# Side-chain replacements in a minibinder against an Achromobacter DUF7674 family protein

The target, a DUF7674 family protein from Achromobacter, had the sequence: MMEVLRGFVNKFRQCEFIRCGLEDEVEYWGEDIPVMLLFARIGREIVENFDKTPLETRRWIFSLIEEGMSDPDLNLQNHVATGLLEALDGSMKRDGYAMGDEISCQLGKQSQEYLVEWQKWSN

The starting design, a 65-residue minibinder, had the sequence: MAEAERQERPKGLFRRLSRAIEDADPDEAVAVYNQVKELTTDEITIDQAGEYVSAARFAARKAAQ

Here is the predicted structure of the unmutated complex.
Amino acid sequence: MMEVLRGFVNKFRQCEFIRCGLEDEVEYWGEDIPVMLLFARIGREIVENFDKTPLETRRWIFSLIEEGMSDPDLNLQNHVATGLLEALDGSMKRDGYAMGDEISCQLGKQSQEYLVEWQKWSN
Amino acid sequence: MAEAERQERPKGLFRRLSRAIEDADPDEAVAVYNQVKELTTDEITIDQAGEYVSAARFAARKAAQ
Repeated sequence: MMEVLRGFVNKFRQCEFIRCGLEDEVEYWGEDIPVMLLFARIGREIVENFDKTPLETRRWIFSLIEEGMSDPDLNLQNHVATGLLEALDGSMKRDGYAMGDEISCQLGKQSQEYLVEWQKWSN
Repeated sequence: MAEAERQERPKGLFRRLSRAIEDADPDEAVAVYNQVKELTTDEITIDQAGEYVSAARFAARKAAQ
């Protein structure tokens, strides 16, 4: 179980700003960091660096996210949905953030449906 | 008393949150989330704990299907 989650997280390390963010999080928490926090850090880094991310890298990042949301492993789906996507949604909806619509357009169908449903439940 | 609660600070409480996800137990996740809020005012830490409540609720919804 843990290997699947960390393996998925590790796929994002090819992207330098994500790798640096993950390394900073591990430095702060230690090597036994709860894996949910790594998923959340990915979501925040994507938003923070979106304006500087080339289109092909954006497509790759959001393809990976949708792969996780479509994976039959419900524990992986859960961590992508509640860790990564919720952190991403919160980060892009902060005051003064300009690229929320562009990020929303890059999200795959499963990811968009989760965030719509989650917003209704969080009421 | 306070010393014991401090020893359960972020790692211990987050381990309990992880267990609540595994158990599909959102009531336990909420209880631990409230304990996190009692120990800190750091919004990032509180938001991180809140993600576990969402995850426990997700697990419970899937278990009910």

The site was largely helical. Target residues Y28, W29, P34, M36 and L37 formed a hydrophobic patch beside the loop residue D32. The target also presented the polar N78 and T82, the nonpolar L74 and the charged R44, E86 and R94. The binder approached with helices 1 and 3.

All structures and effects on binding were computed rather than measured, each outcome reflecting how a structure prediction model judged the interface. Each candidate was made from the best design so far, the current lead, and compared with it.

## Q to W at position 48

Replacing Q with W at position 48, in helix 3, gave a poorer predicted binder. The glutamine had rested against target L37, whereas the tryptophan candidate could not be placed reliably on the target. The indole may have been too bulky for this spot.

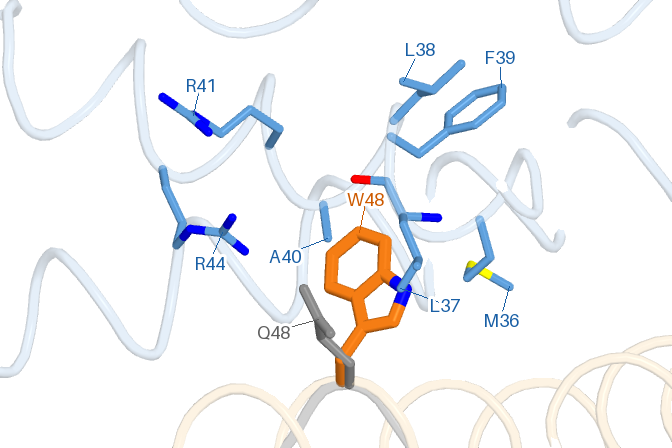
Q to W at position 48, laid onto the earlier pose, with the old side chain gray, the new one orange and target residues including L37, A40 and R44 blue. In every panel, a dashed line is a polar contact in that particular model; the text counts only contacts that most of the models share.

## K to I at position 11

Predicted binding was weaker with K to I at position 11, in helix 1. The lysine had formed a salt bridge with target D32, and no dependable binding mode emerged with isoleucine. A short, branched hydrocarbon probably served this partly polar edge less well than a long, charged side chain.

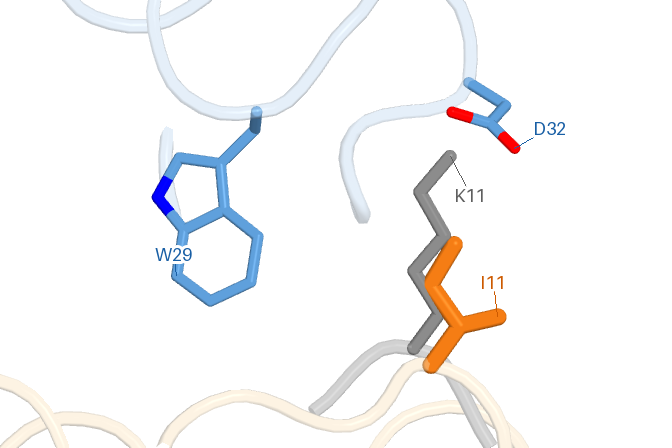
K to I at position 11, laid onto the earlier pose, with target W29 and D32.

## Y to P at position 52

The candidate with Y to P at position 52 was inferior by the score. The tyrosine had lain against target M36, and the new complex was too uncertain to interpret. Proline removed both the aromatic ring and a backbone hydrogen-bond donor, so it may also have distorted helix 3.

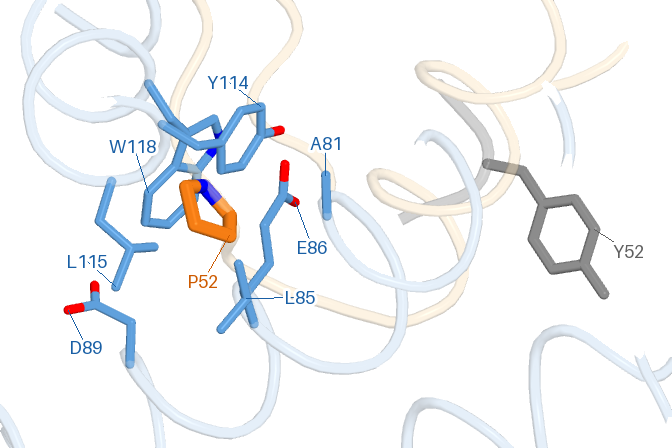
Y to P at position 52, laid onto the earlier pose, with target residues including L85, E86 and W118.

## F to Y at position 14

F to Y at position 14, in helix 1, was predicted to diminish binding. The phenylalanine had nestled against target W29 and L37, but the candidate found no convincing orientation. Tyrosine added only a hydroxyl, which may have been costly to bury among hydrophobic neighbours.

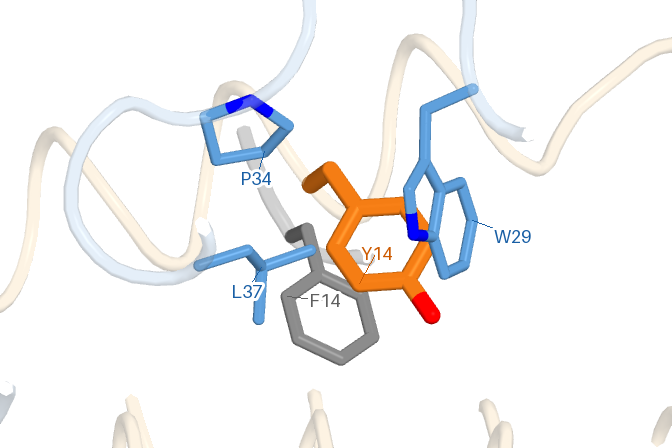
F to Y at position 14, with target W29, P34 and L37.

## P to I at position 10 and Q to K at position 48

Combining P to I at position 10 with Q to K at position 48 left predicted binding about the same. In helix 1, P10 had grazed target W29, while I10 made no lasting contact. K48 retained the contact with target L37 and formed a salt bridge with E25, but approached the like charge of R44. Elsewhere, binder Q7 and K11 gained hydrogen bonds to target Y28, and binder Y52 reached target L37. Gains and repulsion may have cancelled, and the starting design remained the current lead.

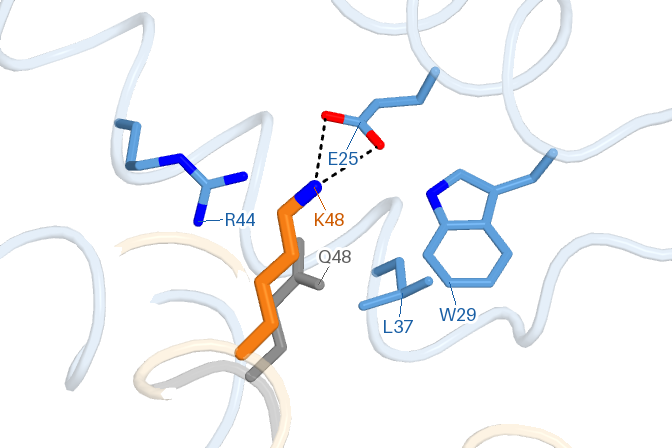
Q to K at position 48, with target E25, W29, L37 and R44.

## K to V at position 62

K to V at position 62, near the end of helix 3, produced a better predicted binder, which became the current lead. The lysine had only brushed target L74, whereas valine settled against it. A compact nonpolar side chain appeared to be the more suitable partner for leucine.

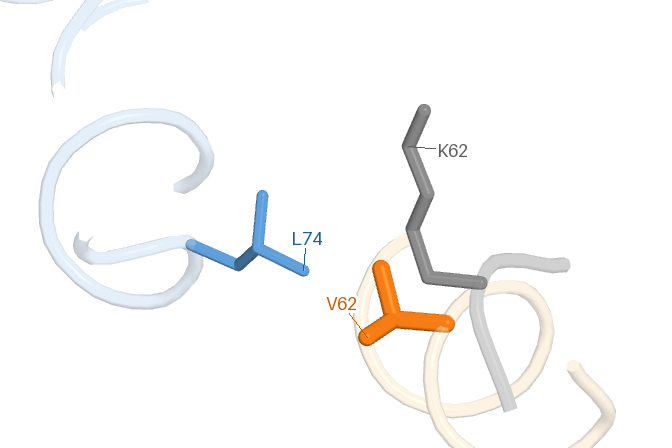
K to V at position 62, with target L74.

## E to S at position 51

Predicted binding was far stronger after E to S at position 51, in helix 3, and the replacement was carried forward. The glutamate had skimmed target M36, A40, T82, G83, E86 and A87 without engaging them firmly. Serine hydrogen-bonded to target E86 and to the backbone of T82. The likely benefit was the exchange of a long acid, sitting near another acid, for a small hydrogen-bond donor.

The wider interface also shifted. Binder K11 gave up its salt bridge with target D32 and its hydrogen bond to the W29 backbone, instead lying along Y28 and bonding to that backbone. Binder I44 met target R44, while binder F58 lost contact with target T82.

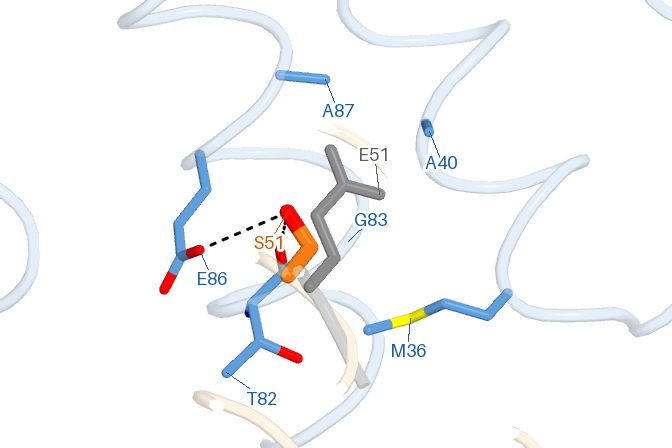
E to S at position 51, with target residues including M36, T82 and E86.

## K to L at position 11 and A to Y at position 55

The candidate pairing K to L at position 11 with A to Y at position 55 was far inferior by the score. K11 had engaged target Y28 and W29, while A55, in helix 3, had touched target T82 and made a backbone hydrogen bond to N78. No reliable complex was obtained. Leucine could not supply the lysine's hydrogen bond, and tyrosine may have crowded a close approach, but their contributions could not be separated.

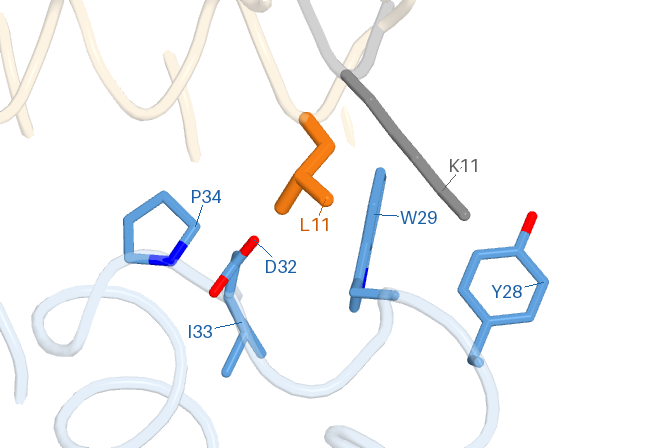
K to L at position 11, with target residues including Y28, W29 and D32.

## A to S at position 55

A to S at position 55 made little difference to predicted binding and was not retained. Serine preserved the alanine's contacts and added hydrogen bonds to target N78 and T82. These may only have repaid the cost of removing water from the hydroxyl.

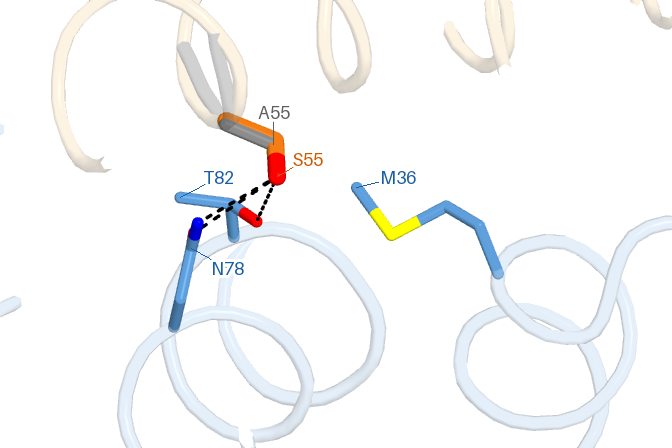
A to S at position 55, with target M36, N78 and T82.

## S to F at position 18

A much poorer predicted binder resulted from S to F at position 18, in helix 1. The serine had lightly touched target P34, and with phenylalanine the binder's placement became uncertain. Light contact need not mean spare room, and the ring probably did not fit beside the target loop.

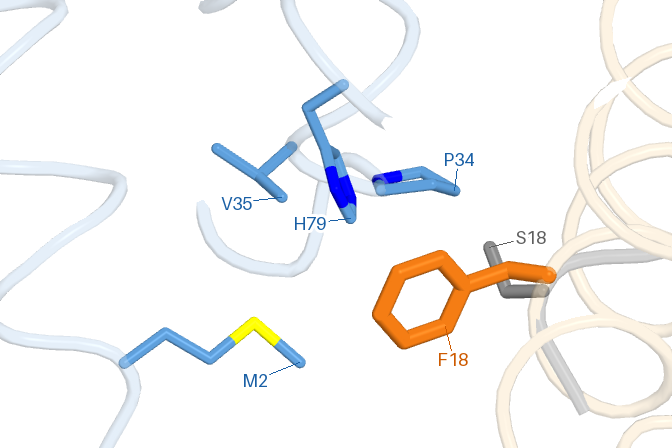
S to F at position 18, with target M2, P34, V35 and H79.

## F to S at position 58

F to S at position 58, in helix 3, was predicted to diminish binding greatly. The ring had covered target Q77 and N78, whereas serine offered a hydrogen bond to N78. Although both target residues were polar, broad surface contact seemed to matter more than that bond.

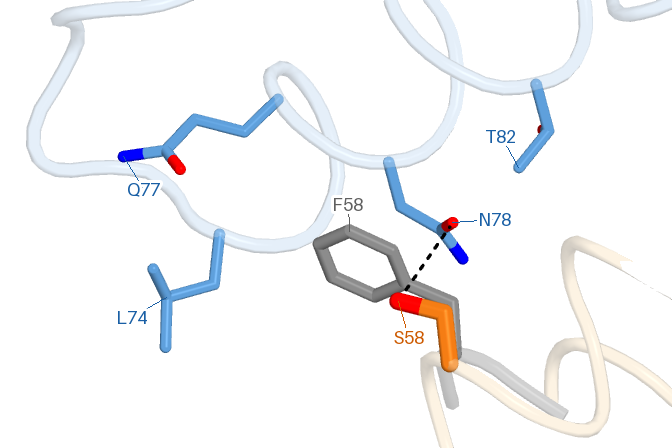
F to S at position 58, with target L74, Q77, N78 and T82.

## I to K at position 44

With I to K at position 44, early in helix 3, predicted binding was weaker. The isoleucine had leaned against target R44, while lysine brought a positive charge close to that arginine. Lost packing and repulsion plausibly both contributed.

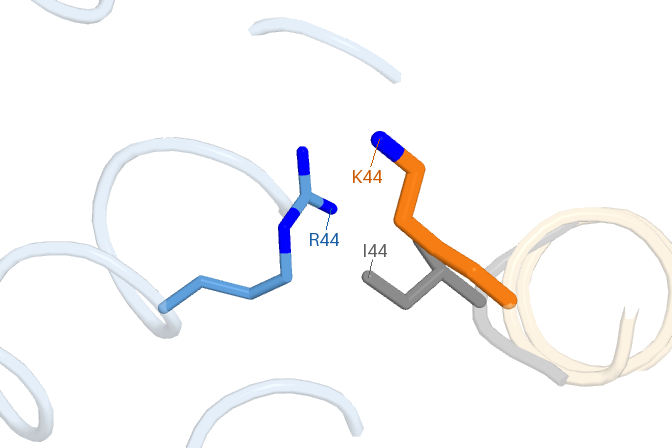
I to K at binder position 44, with target R44.

## Y to F at position 52

Y to F at position 52 was predicted to boost binding, and this candidate became the current lead. Phenylalanine kept the tyrosine's contacts with target M36 and L37 and extended them to P34, while binder A55 gained contact with target M36. Without the hydroxyl, the ring probably sat more comfortably in the hydrophobic patch.

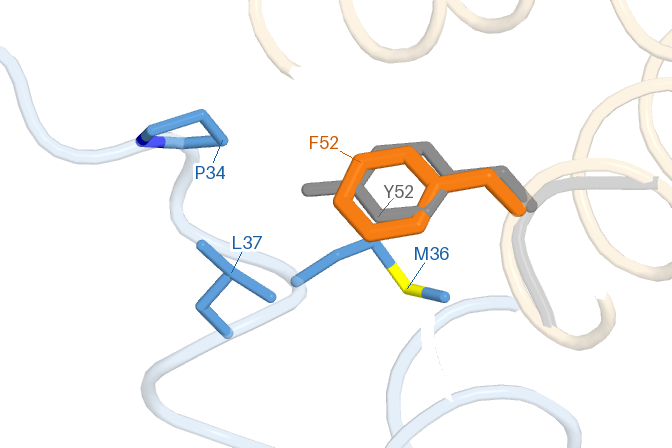
Y to F at position 52, with target P34, M36 and L37.

## R to K at position 9 and F to Y at position 14

Together, R to K at position 9 and F to Y at position 14 gave a poorer predicted binder. In helix 1, R9 had made no persistent contact, and K9 only skirted target Y28, W29 and L37. Y14 still lay against target W29 and L37, but binder I44 lost target R94 and binder Q48 lost target L37. Tyrosine was the likelier cause, since it had been unfavorable alone in an earlier background.

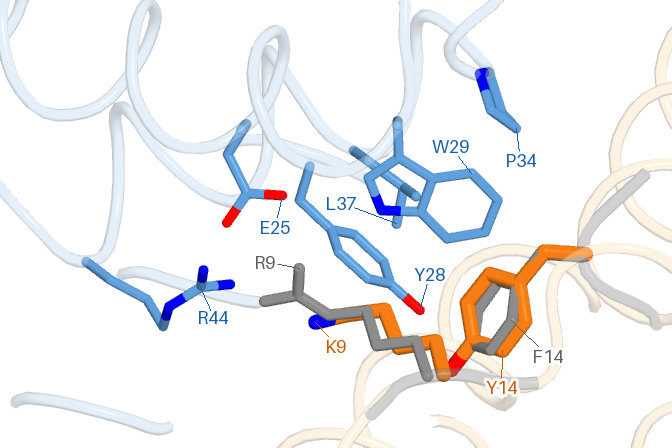
F to Y at position 14 and R to K at position 9, with target residues including Y28, W29 and L37.

## Q to T at position 48

The candidate with Q to T at position 48 was about level by the score and did not displace the current lead. Glutamine's packing against target L37 gave way to glancing contacts with L37, A40 and R44, and binder I44 parted from target R94. The glutamine thus appeared dispensable.

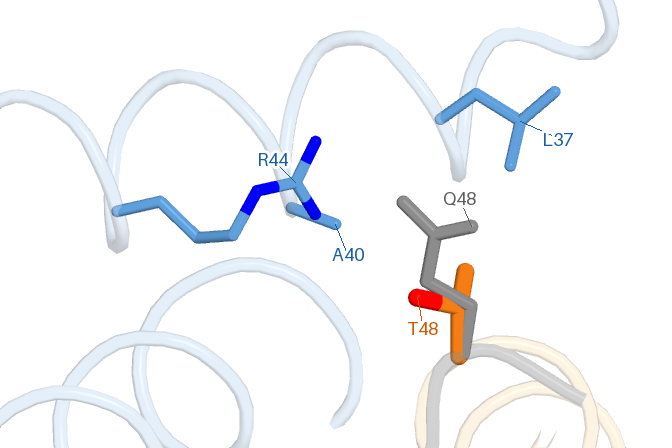
Q to T at position 48, with target L37, A40 and R44.

## R to Y at position 15 and Q to T at position 48

Predicted binding was essentially unchanged by R to Y at position 15 combined with Q to T at position 48, so the current lead stood. In helix 1, R15 had formed a salt bridge with target D32. Tyrosine instead hydrogen-bonded to D32 and spread across W29, D32 and P34, apparently an even exchange. T48 again made only marginal contacts.

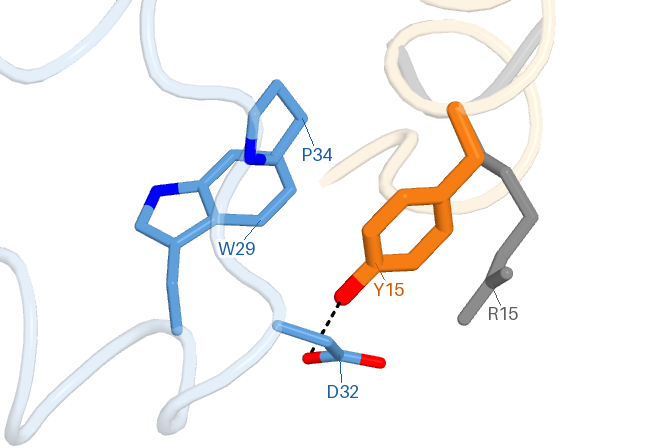
R to Y at position 15, with target W29, D32 and P34.

## P to L at position 10 and Q to T at position 48

P to L at position 10, together with Q to T at position 48, was superior by the score, and both replacements were kept. P10 had lacked a stable contact, L10 just reached target W29, and T48 remained loosely engaged. Binder Q7 gained a hydrogen bond to target Y28. Because threonine alone had been neutral, the comparison pointed to leucine, at least in this pairing, though its faint contact did not explain the gain. Removing proline may have steadied helix 1, but isoleucine there, alongside K48, had brought no net benefit.

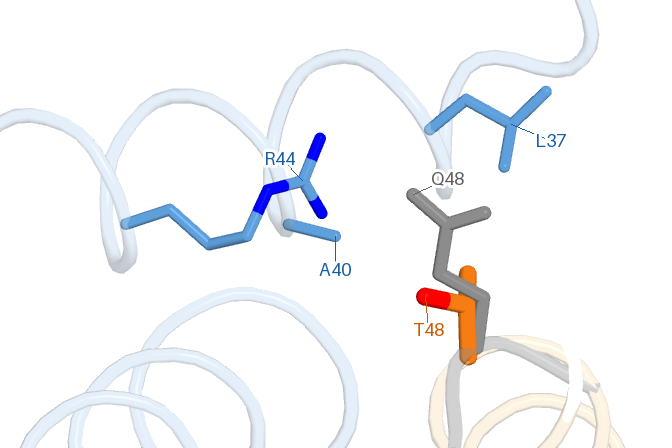
Q to T at position 48, shown with target residues L37, A40 and R44.

## The final design and what the predictions favored

The best design carried P to L at position 10, Q to T at 48, E to S at 51, Y to F at 52 and K to V at 62. It was a far better predicted binder than the start, with a confidently modelled interface.

Its sequence was: MAEAERQERLKGLFRRLSRAIEDADPDEAVAVYNQVKELTTDEITIDTAGSFVSAARFAARVAAQ

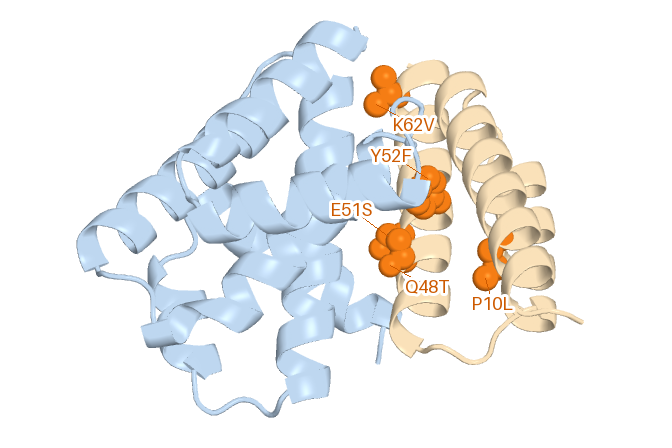
The final complex, with the target pale blue, the binder pale orange and side chains differing from the start as orange spheres.

The predictions favored phenylalanine over tyrosine at binder positions 14 and 52, facing the target patch of W29, P34, M36 and L37. Along helix 3, they favored small residues near target T82 and E86: serine at 51 above all, beside the hydrogen-bonding S54, and alanine or serine at 55. Nonpolar packing flanked these, with binder I44 against target R44 and R94, F58 across target Q77 and N78, and V62 against target L74. At the polar rim, lysine was preferred at binder position 11, beside target Y28 and W29. Binder R15 and D47 formed salt bridges with target D32 and R94, respectively, although the former appeared replaceable and the latter was untested.

The predictions disfavored large rings at positions 18 and 48, and possibly 55, along with proline at 52 and loss of the ring at 58. They also argued against like charges at binder positions 51 and 44, opposite target E86 and R44.